The target is a beta/gamma crystallin from Micromonosporaceae, possibly one domain of a larger protein. Its site combines short strands, which expose aromatic side chains, with flanking loops that offer backbone hydrogen bonds and a few charges.

Target sequence: MDKRIRTVAGMTVAGIVAMAGLQAQPAQAAVVVPESGLTVFEGTFAEILLHVARPDGSCLALPPSAGSLTGERIVSQVSAFTGPDCTGLQQNLGTFRTFTPGKYRSFRAFSF

Starting design, an 85-residue minibinder: HLSISEKVFERFEKEPEEYGELRKFLEEKIDNVGDFINILHPFMPEHSEEDLIDNFMPEGFSEEEKKLWRKHMKILIKLVEELSQ

A model of the two together, with the target as the first chain:
């Protein structure tokens, strides 16, 4: 499923709070990626959806909006599956990459 | 004490003629460019340029988009290397 919602980079109207009665702060939050383990993101690095500190090969559900992942330090491999519960077609993703949201339903990650 | 992404965006703003196409391309193709840059930087010493380019490429790109992706990613990696010194 293609991602159709984009985070709008910053709202630029900041100086007229009293007149508008509303101020929306720009979304400037940088995601903090943990130094070790597997991090899975919405779309292409939009938001952390889950983190696996010490991958052990357990089958986990992949959120349908997930579209990227990074493995730090101890992560040795990620295998993704087109079906739930690690069924269907398996593809080795390595330790970091992007992918189309909704392509995979589940995954296993491994540590050295 | 700026993050690497903040240094890159500062350079984009200072040199829009040189980096404007790169910035526009990244903002069109990546949901969060700043986070992408902050993630890319620590991966650069551990992975080849080709692996970084290939693994981070969004799926479904046309051959023309793949060519542009490779071009722009090389420029970005070089800029991140420069600003990391």

At the outset, binder residues Phe36, Ile39 and Phe56 covered target Phe45, while target Phe96 was surrounded by the binder's Phe43, His47, Leu52, Asn55 and Phe56. Two binder loops added polar contacts, one at target Thr44 and the other between target Thr98 and Lys103. All structures and binding effects described here came from computation, not experiment. Each trial was made on, and compared with, the parent, meaning the best design up to that point.

Trial 1 combined D31L and F56Y. The binder's loop residue Asp31 had made several hydrogen bonds with target Thr44, and Phe56, in helix 4, had rested against target Phe45 and Phe96. The pair was predicted to be strongly deleterious and was dropped. No reliable binding pose emerged. Losing the polar group at 31 or crowding a hydroxyl among the rings at 56 could each have been responsible.

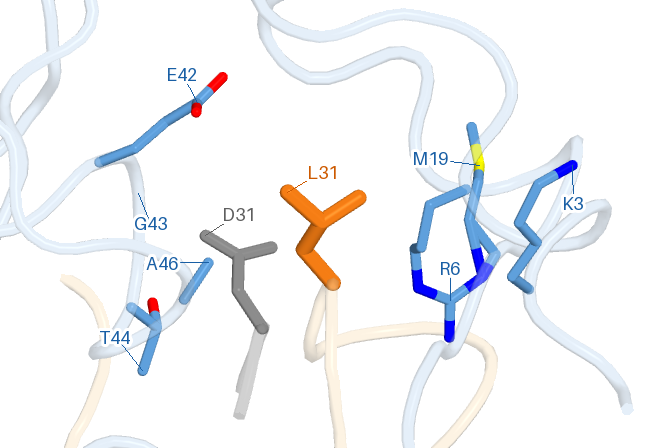
D31L is shown with the old side chain in gray, the new one in orange and target residues, including Gly43, Thr44 and Ala46, in blue. Throughout, dashed lines are the polar contacts of just the one model drawn; the text goes by what most predictions agree on, which may be fewer bonds.

Trial 2 made L52H in helix 4, where the leucine had touched target Phe96. The result was a large predicted loss, and the parent stood. The variant could not be placed on the target with confidence. A polar imidazole was probably a poor replacement for an aliphatic side chain beside that ring.

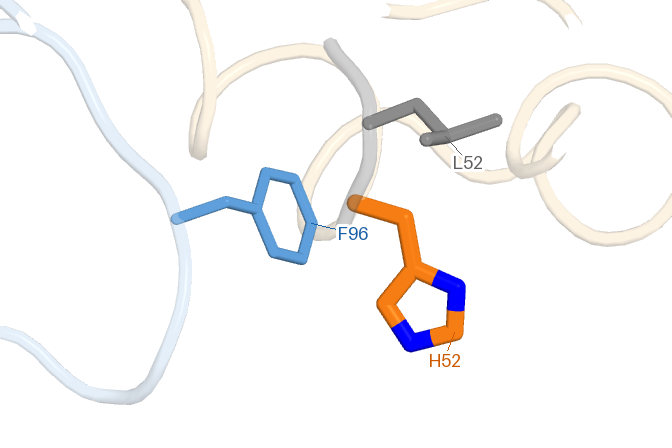
L52H is shown near target Phe96, with the variant laid onto the earlier design's pose.

In trial 3, F36W enlarged a helix 3 residue that lay against target Phe45. It was computed to be highly unfavorable and was not kept. Trp36 still met Phe45, but the binder shifted and its Asp31 lost several hydrogen bonds to target Thr44. The bulkier indole may have pushed that loop out of position.

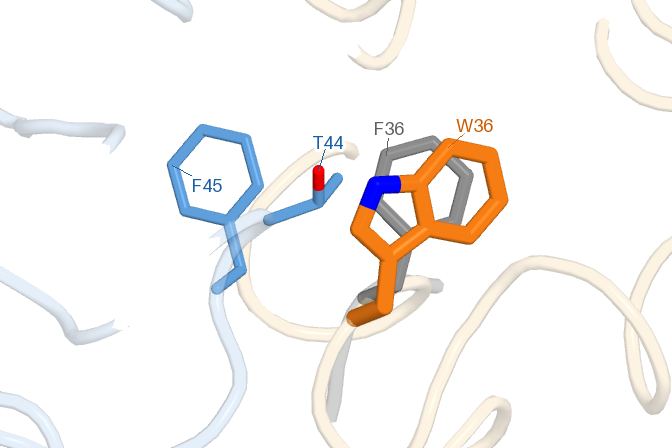
F36W appears beside target Thr44 and Phe45, with the old binder laid onto the new pose.

Trial 4 introduced I30W at a loop position that had only grazed target Thr44. This substitution was expected to reduce affinity, so Ile30 stayed. The tryptophan hydrogen-bonded to the Thr44 backbone, but the pose moved and binder Asp31 gave up the same bonds as in trial 3. The new contacts apparently did not repay that cost.

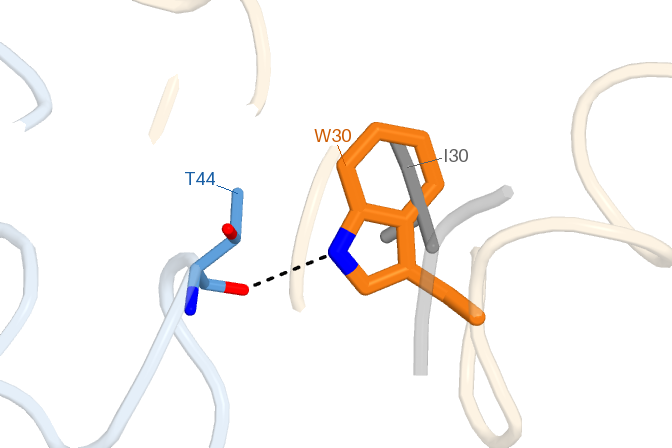
I30W appears next to target Thr44, with the old binder laid onto the new pose.

Trial 5 paired N55D with E59L. Asn55, in helix 4, had hydrogen-bonded to the target backbone at Phe96 and Thr98, while the loop residue Glu59 had bonded to target Thr100 and formed a salt bridge with Lys103. A large predicted loss ruled the pair out. No dependable pose was obtained. Aspartate lacks asparagine's side-chain hydrogen-bond donor and leucine cannot form a salt bridge, so either change may have contributed.

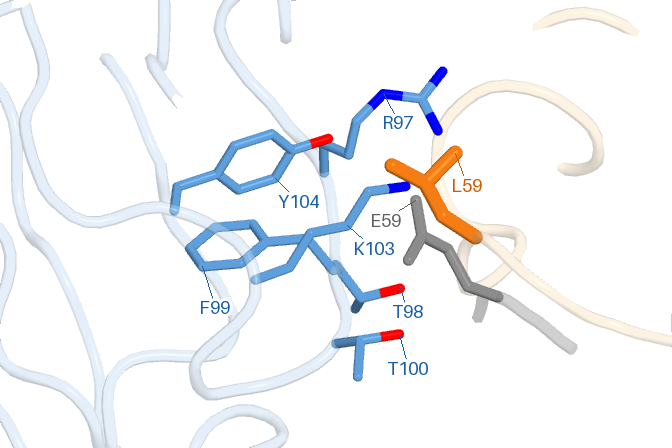
E59L is shown with target Phe99, Thr100 and Lys103.

Trial 6 placed P42K in helix 3, where the proline had made no lasting contact with the target. The substitution was predicted to be beneficial, and the variant became the parent. In an adjusted pose, Lys42 formed a salt bridge with target Glu72 and a hydrogen bond to the backbone of Val33, and binder Ile30 settled against target Thr44. Charge pairing plausibly helped, as may the removal of a proline from a helix.

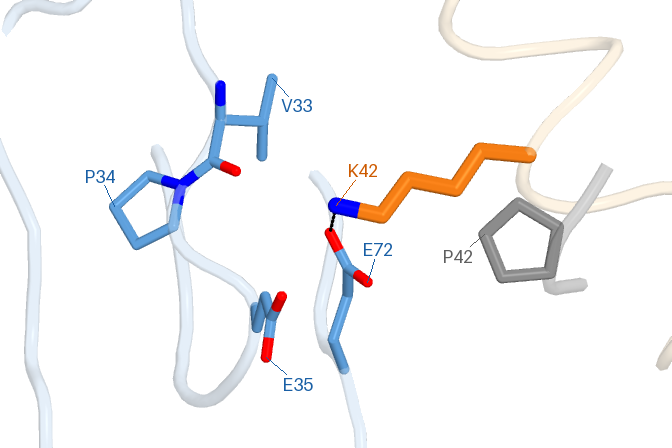
P42K is shown among target Val33, Pro34, Glu35 and Glu72.

In trial 7, F56D replaced the binder ring that spanned target Phe45 and Phe96. Affinity was expected to fall sharply, and the change was discarded. Asp56 touched target Phe96 and Thr98 but no longer reached Phe45, and binder His47 and Asn55 stopped packing against Phe96. Burying a short, charged side chain in this aromatic patch was probably costly.

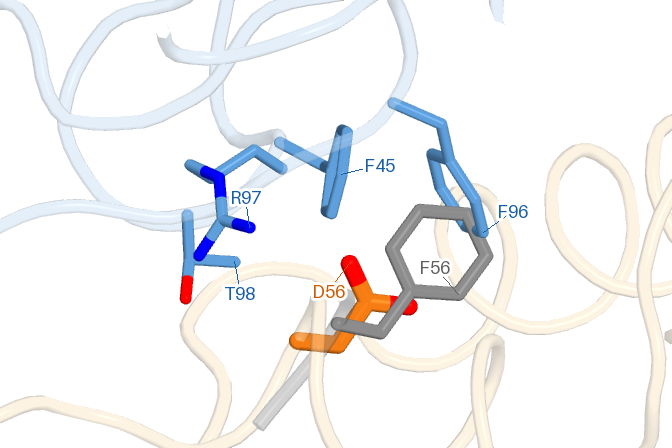
F56D is shown with target Phe45, Phe96, Arg97 and Thr98.

Trial 8 joined F43K in helix 3 with D51E in helix 4. Phe43 had lain against target Thr70, Glu72 and Phe96, whereas Asp51 had scarcely reached Phe96. Together they were computed to be favorable, and both were carried forward. Lys43 kept the Phe96 contact, hydrogen-bonded to target Thr70 and the Gly71 backbone, and took over the Glu72 salt bridge from binder Lys42. The longer Glu51 packed against Phe96. Lysine seemed suited to this border between aromatic and acidic surface, though neither substitution was tested alone.

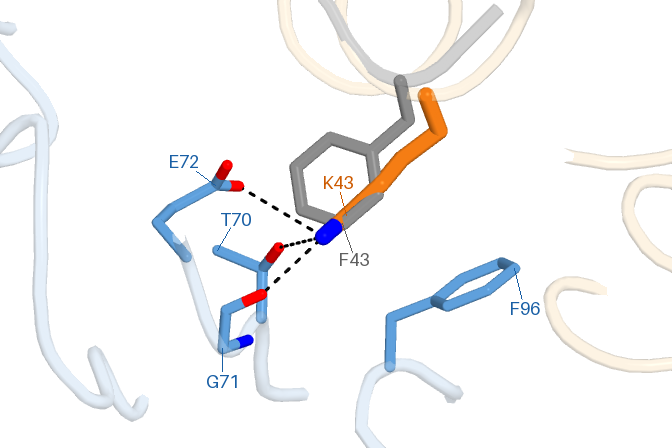
F43K is shown with target Thr70, Gly71, Glu72 and Phe96.

Trial 9 used E51N and L52F to alter two helix 4 neighbors that both touched target Phe96. The combination was predicted to be markedly deleterious and was set aside. Phe52 held the contact, but Asn51 nearly lost it, and the shifted pose brought binder Glu46 close to target Glu72. Poorer packing, extra bulk and repulsion between the two acids were all possible causes.

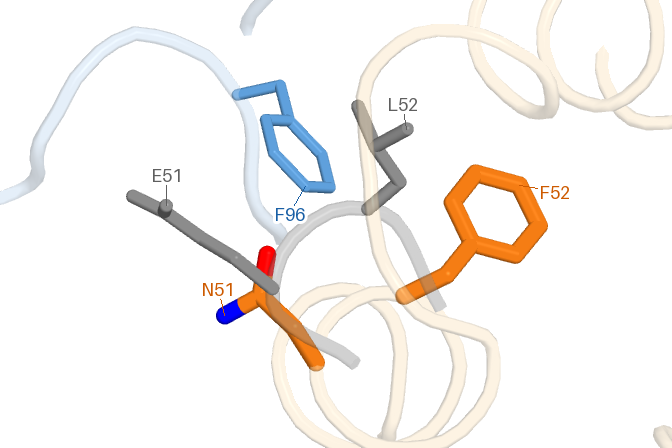
L52F and E51N are shown beside target Phe96.

Trial 10 made S5T in helix 1, at a serine with no persistent target contact. It was predicted to be neutral, and the parent was retained. The pose moved, but Thr5 found no stable partner either, as seemed reasonable for a conservative change outside the interface.

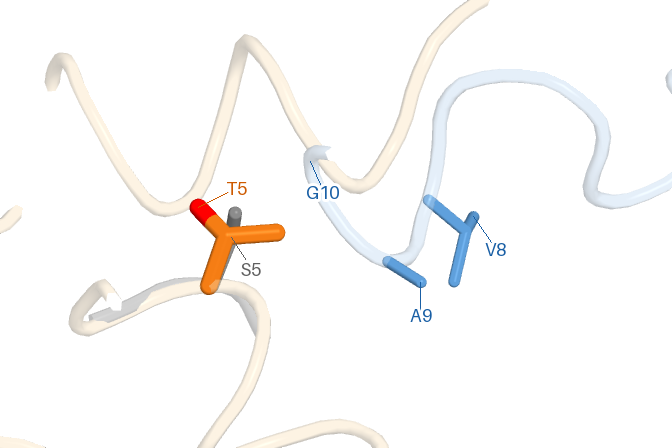
S5T appears with target Val8, Ala9 and Gly10, with the old binder laid onto the new pose.

Trial 11 combined F9H and E59H. Phe9, in helix 1, had no regular contact with the target, while Glu59 had engaged target Phe99, Thr100 and Lys103. The computed effect was unfavorable, and neither was kept. His59 bonded to the target backbone at Thr98 and Phe99, but the salt bridge disappeared, along with some bonds from binder Asp31 to target Thr44. His9 might also have disturbed the binder's own packing, so the cause remained unresolved.

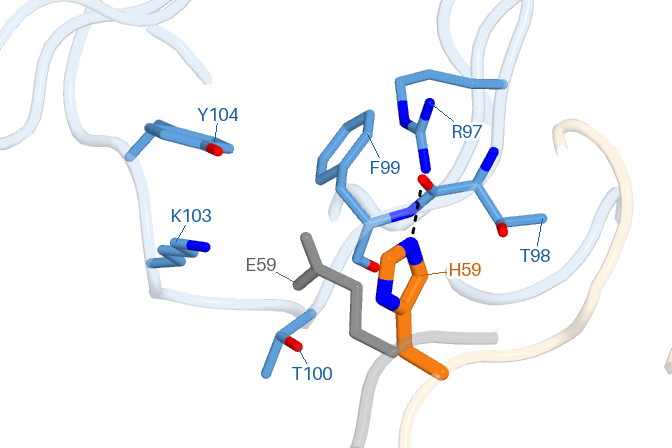
E59H is shown with target Thr98, Phe99, Thr100 and Lys103.

In trial 12, F56L put an aliphatic side chain where the ring had contacted target Phe45 and Phe96. A large predicted loss left the parent in place. Leu56 still touched both target rings, but the binder shifted, its Asn55 no longer packed against target Phe96, and its Glu59 lost contact with target Phe99. Hydrophobicity alone seemed insufficient without phenylalanine's size and flat face.

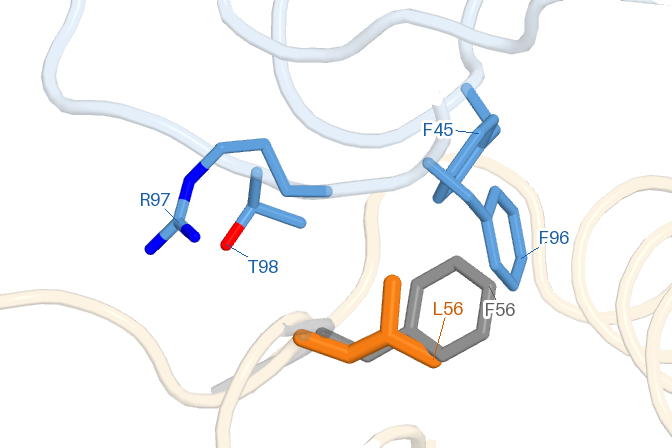
F56L appears with target Phe45, Phe96 and Arg97, with the old binder laid onto the new pose.

Trial 13 tested N55M, replacing an amide that had bonded to the backbone of target Phe96 while lying against Phe96 and Arg97. It was computed to be very unfavorable and went no further. Methionine preserved the packing and the main-chain bond to target Thr98, but not the bond to Phe96. That side-chain hydrogen bond probably helped to fix the pose.

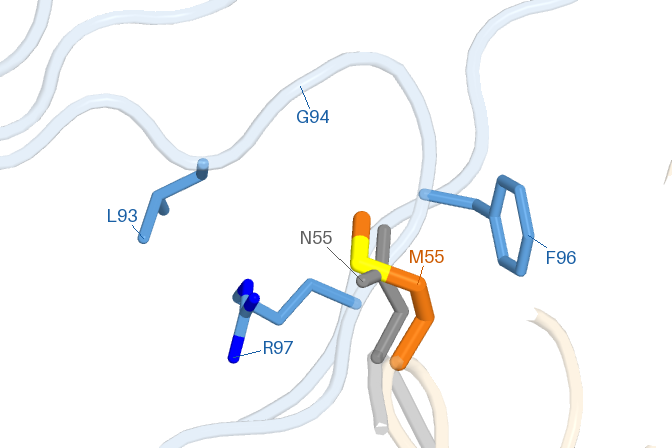
N55M is shown with target Leu93, Gly94, Phe96 and Arg97.

Trial 14 made E59S, shortening the loop residue that had touched target Phe99, bonded to Thr100 and paired with Lys103. Predicted affinity was essentially unchanged, and the parent kept its glutamate. Ser59 merely rested against Thr100. Elsewhere, binder Asn55 gained a bond to target Thr98, while several bonds to target Thr44 were lost. The salt bridge thus appeared dispensable, perhaps because water competes well for charges at the rim of an interface.

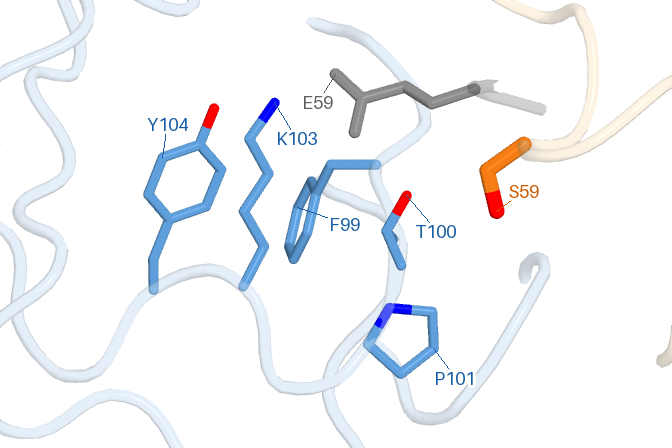
E59S is shown with target Phe99, Thr100, Pro101 and Lys103.

In trial 15, N55Y put an aromatic ring in place of the amide bonded to the target's Phe96 backbone. It was expected to reduce affinity greatly and was rejected. Like methionine, tyrosine packed against target Phe96 and Arg97 in a shifted pose but lacked that hydrogen bond. This supported the inference that added bulk could not stand in for a well-placed donor.

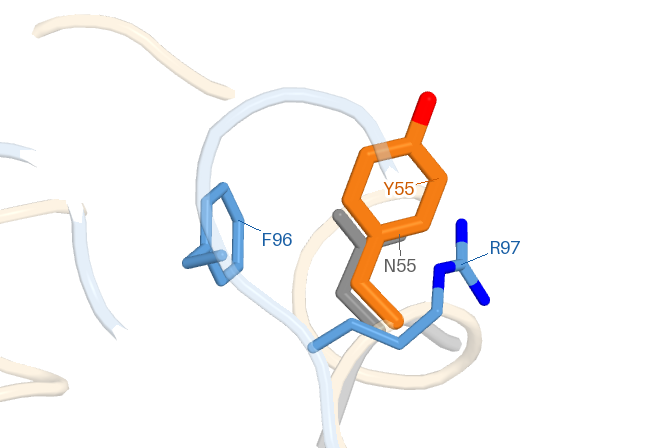
N55Y is shown beside target Phe96 and Arg97.

Trial 16 introduced D35T in helix 3, where the parent's aspartate had touched only target Val31. The outcome was a predicted gain, and the substitution was adopted. Thr35 hydrogen-bonded to the Val31 backbone and packed against target Phe41 and Phe45. Binder Asn32 added contacts with target Gln28, Ala29 and Ala46, although binder Lys43 lost its bond to target Thr70. Threonine likely fitted because it offered a hydroxyl to the backbone and a methyl group to the rings, without a charge.

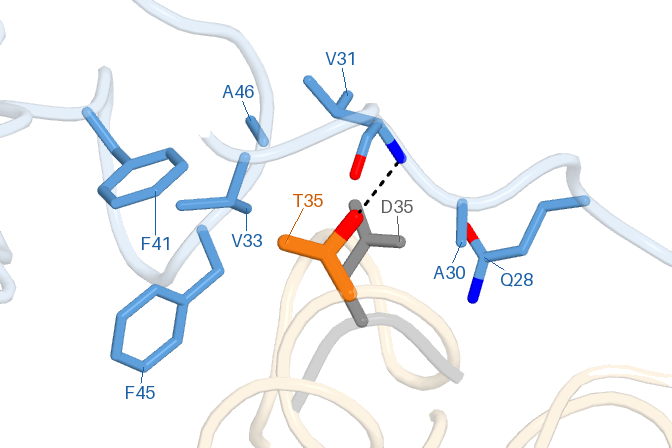
D35T is shown with target Val31, Val33, Phe41 and Phe45.

The best design overall carried D35T, P42K, F43K and D51E. It was computed to be far more favorable than the starting design, and its interface was modelled with confidence.

Final sequence: HLSISEKVFERFEKEPEEYGELRKFLEEKIDNVGTFINILHKKMPEHSEEELIDNFMPEGFSEEEKKLWRKHMKILIKLVEELSQ

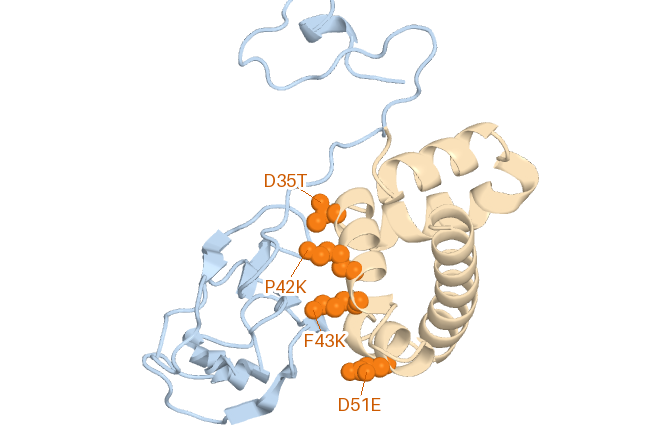
The whole final complex is shown with the target in pale blue, the binder in pale orange and the side chains that differ from the start as orange spheres.

Taken together, the predictions favored a binder that covered target Phe45 and Phe96 with closely fitted nonpolar side chains: phenylalanine at binder positions 36 and 56 and leucine at 52, alongside Ile39, which was never varied. Around that core they favored hydrogen bonds to the target backbone, from asparagine at 55, threonine at 35 and the Asp31 loop. A lysine within reach of target Glu72 also appeared useful. Binder Lys43, introduced together with Glu51, filled that role in the final model, where Lys42 no longer held a steady contact. Binder position 5 tolerated threonine, and position 59 tolerated serine. The predictions argued against tryptophan at 30 or 36, histidine at 52, a smaller or charged residue at 56, and any replacement at 55 that gave up the hydrogen bond to the backbone of target Phe96.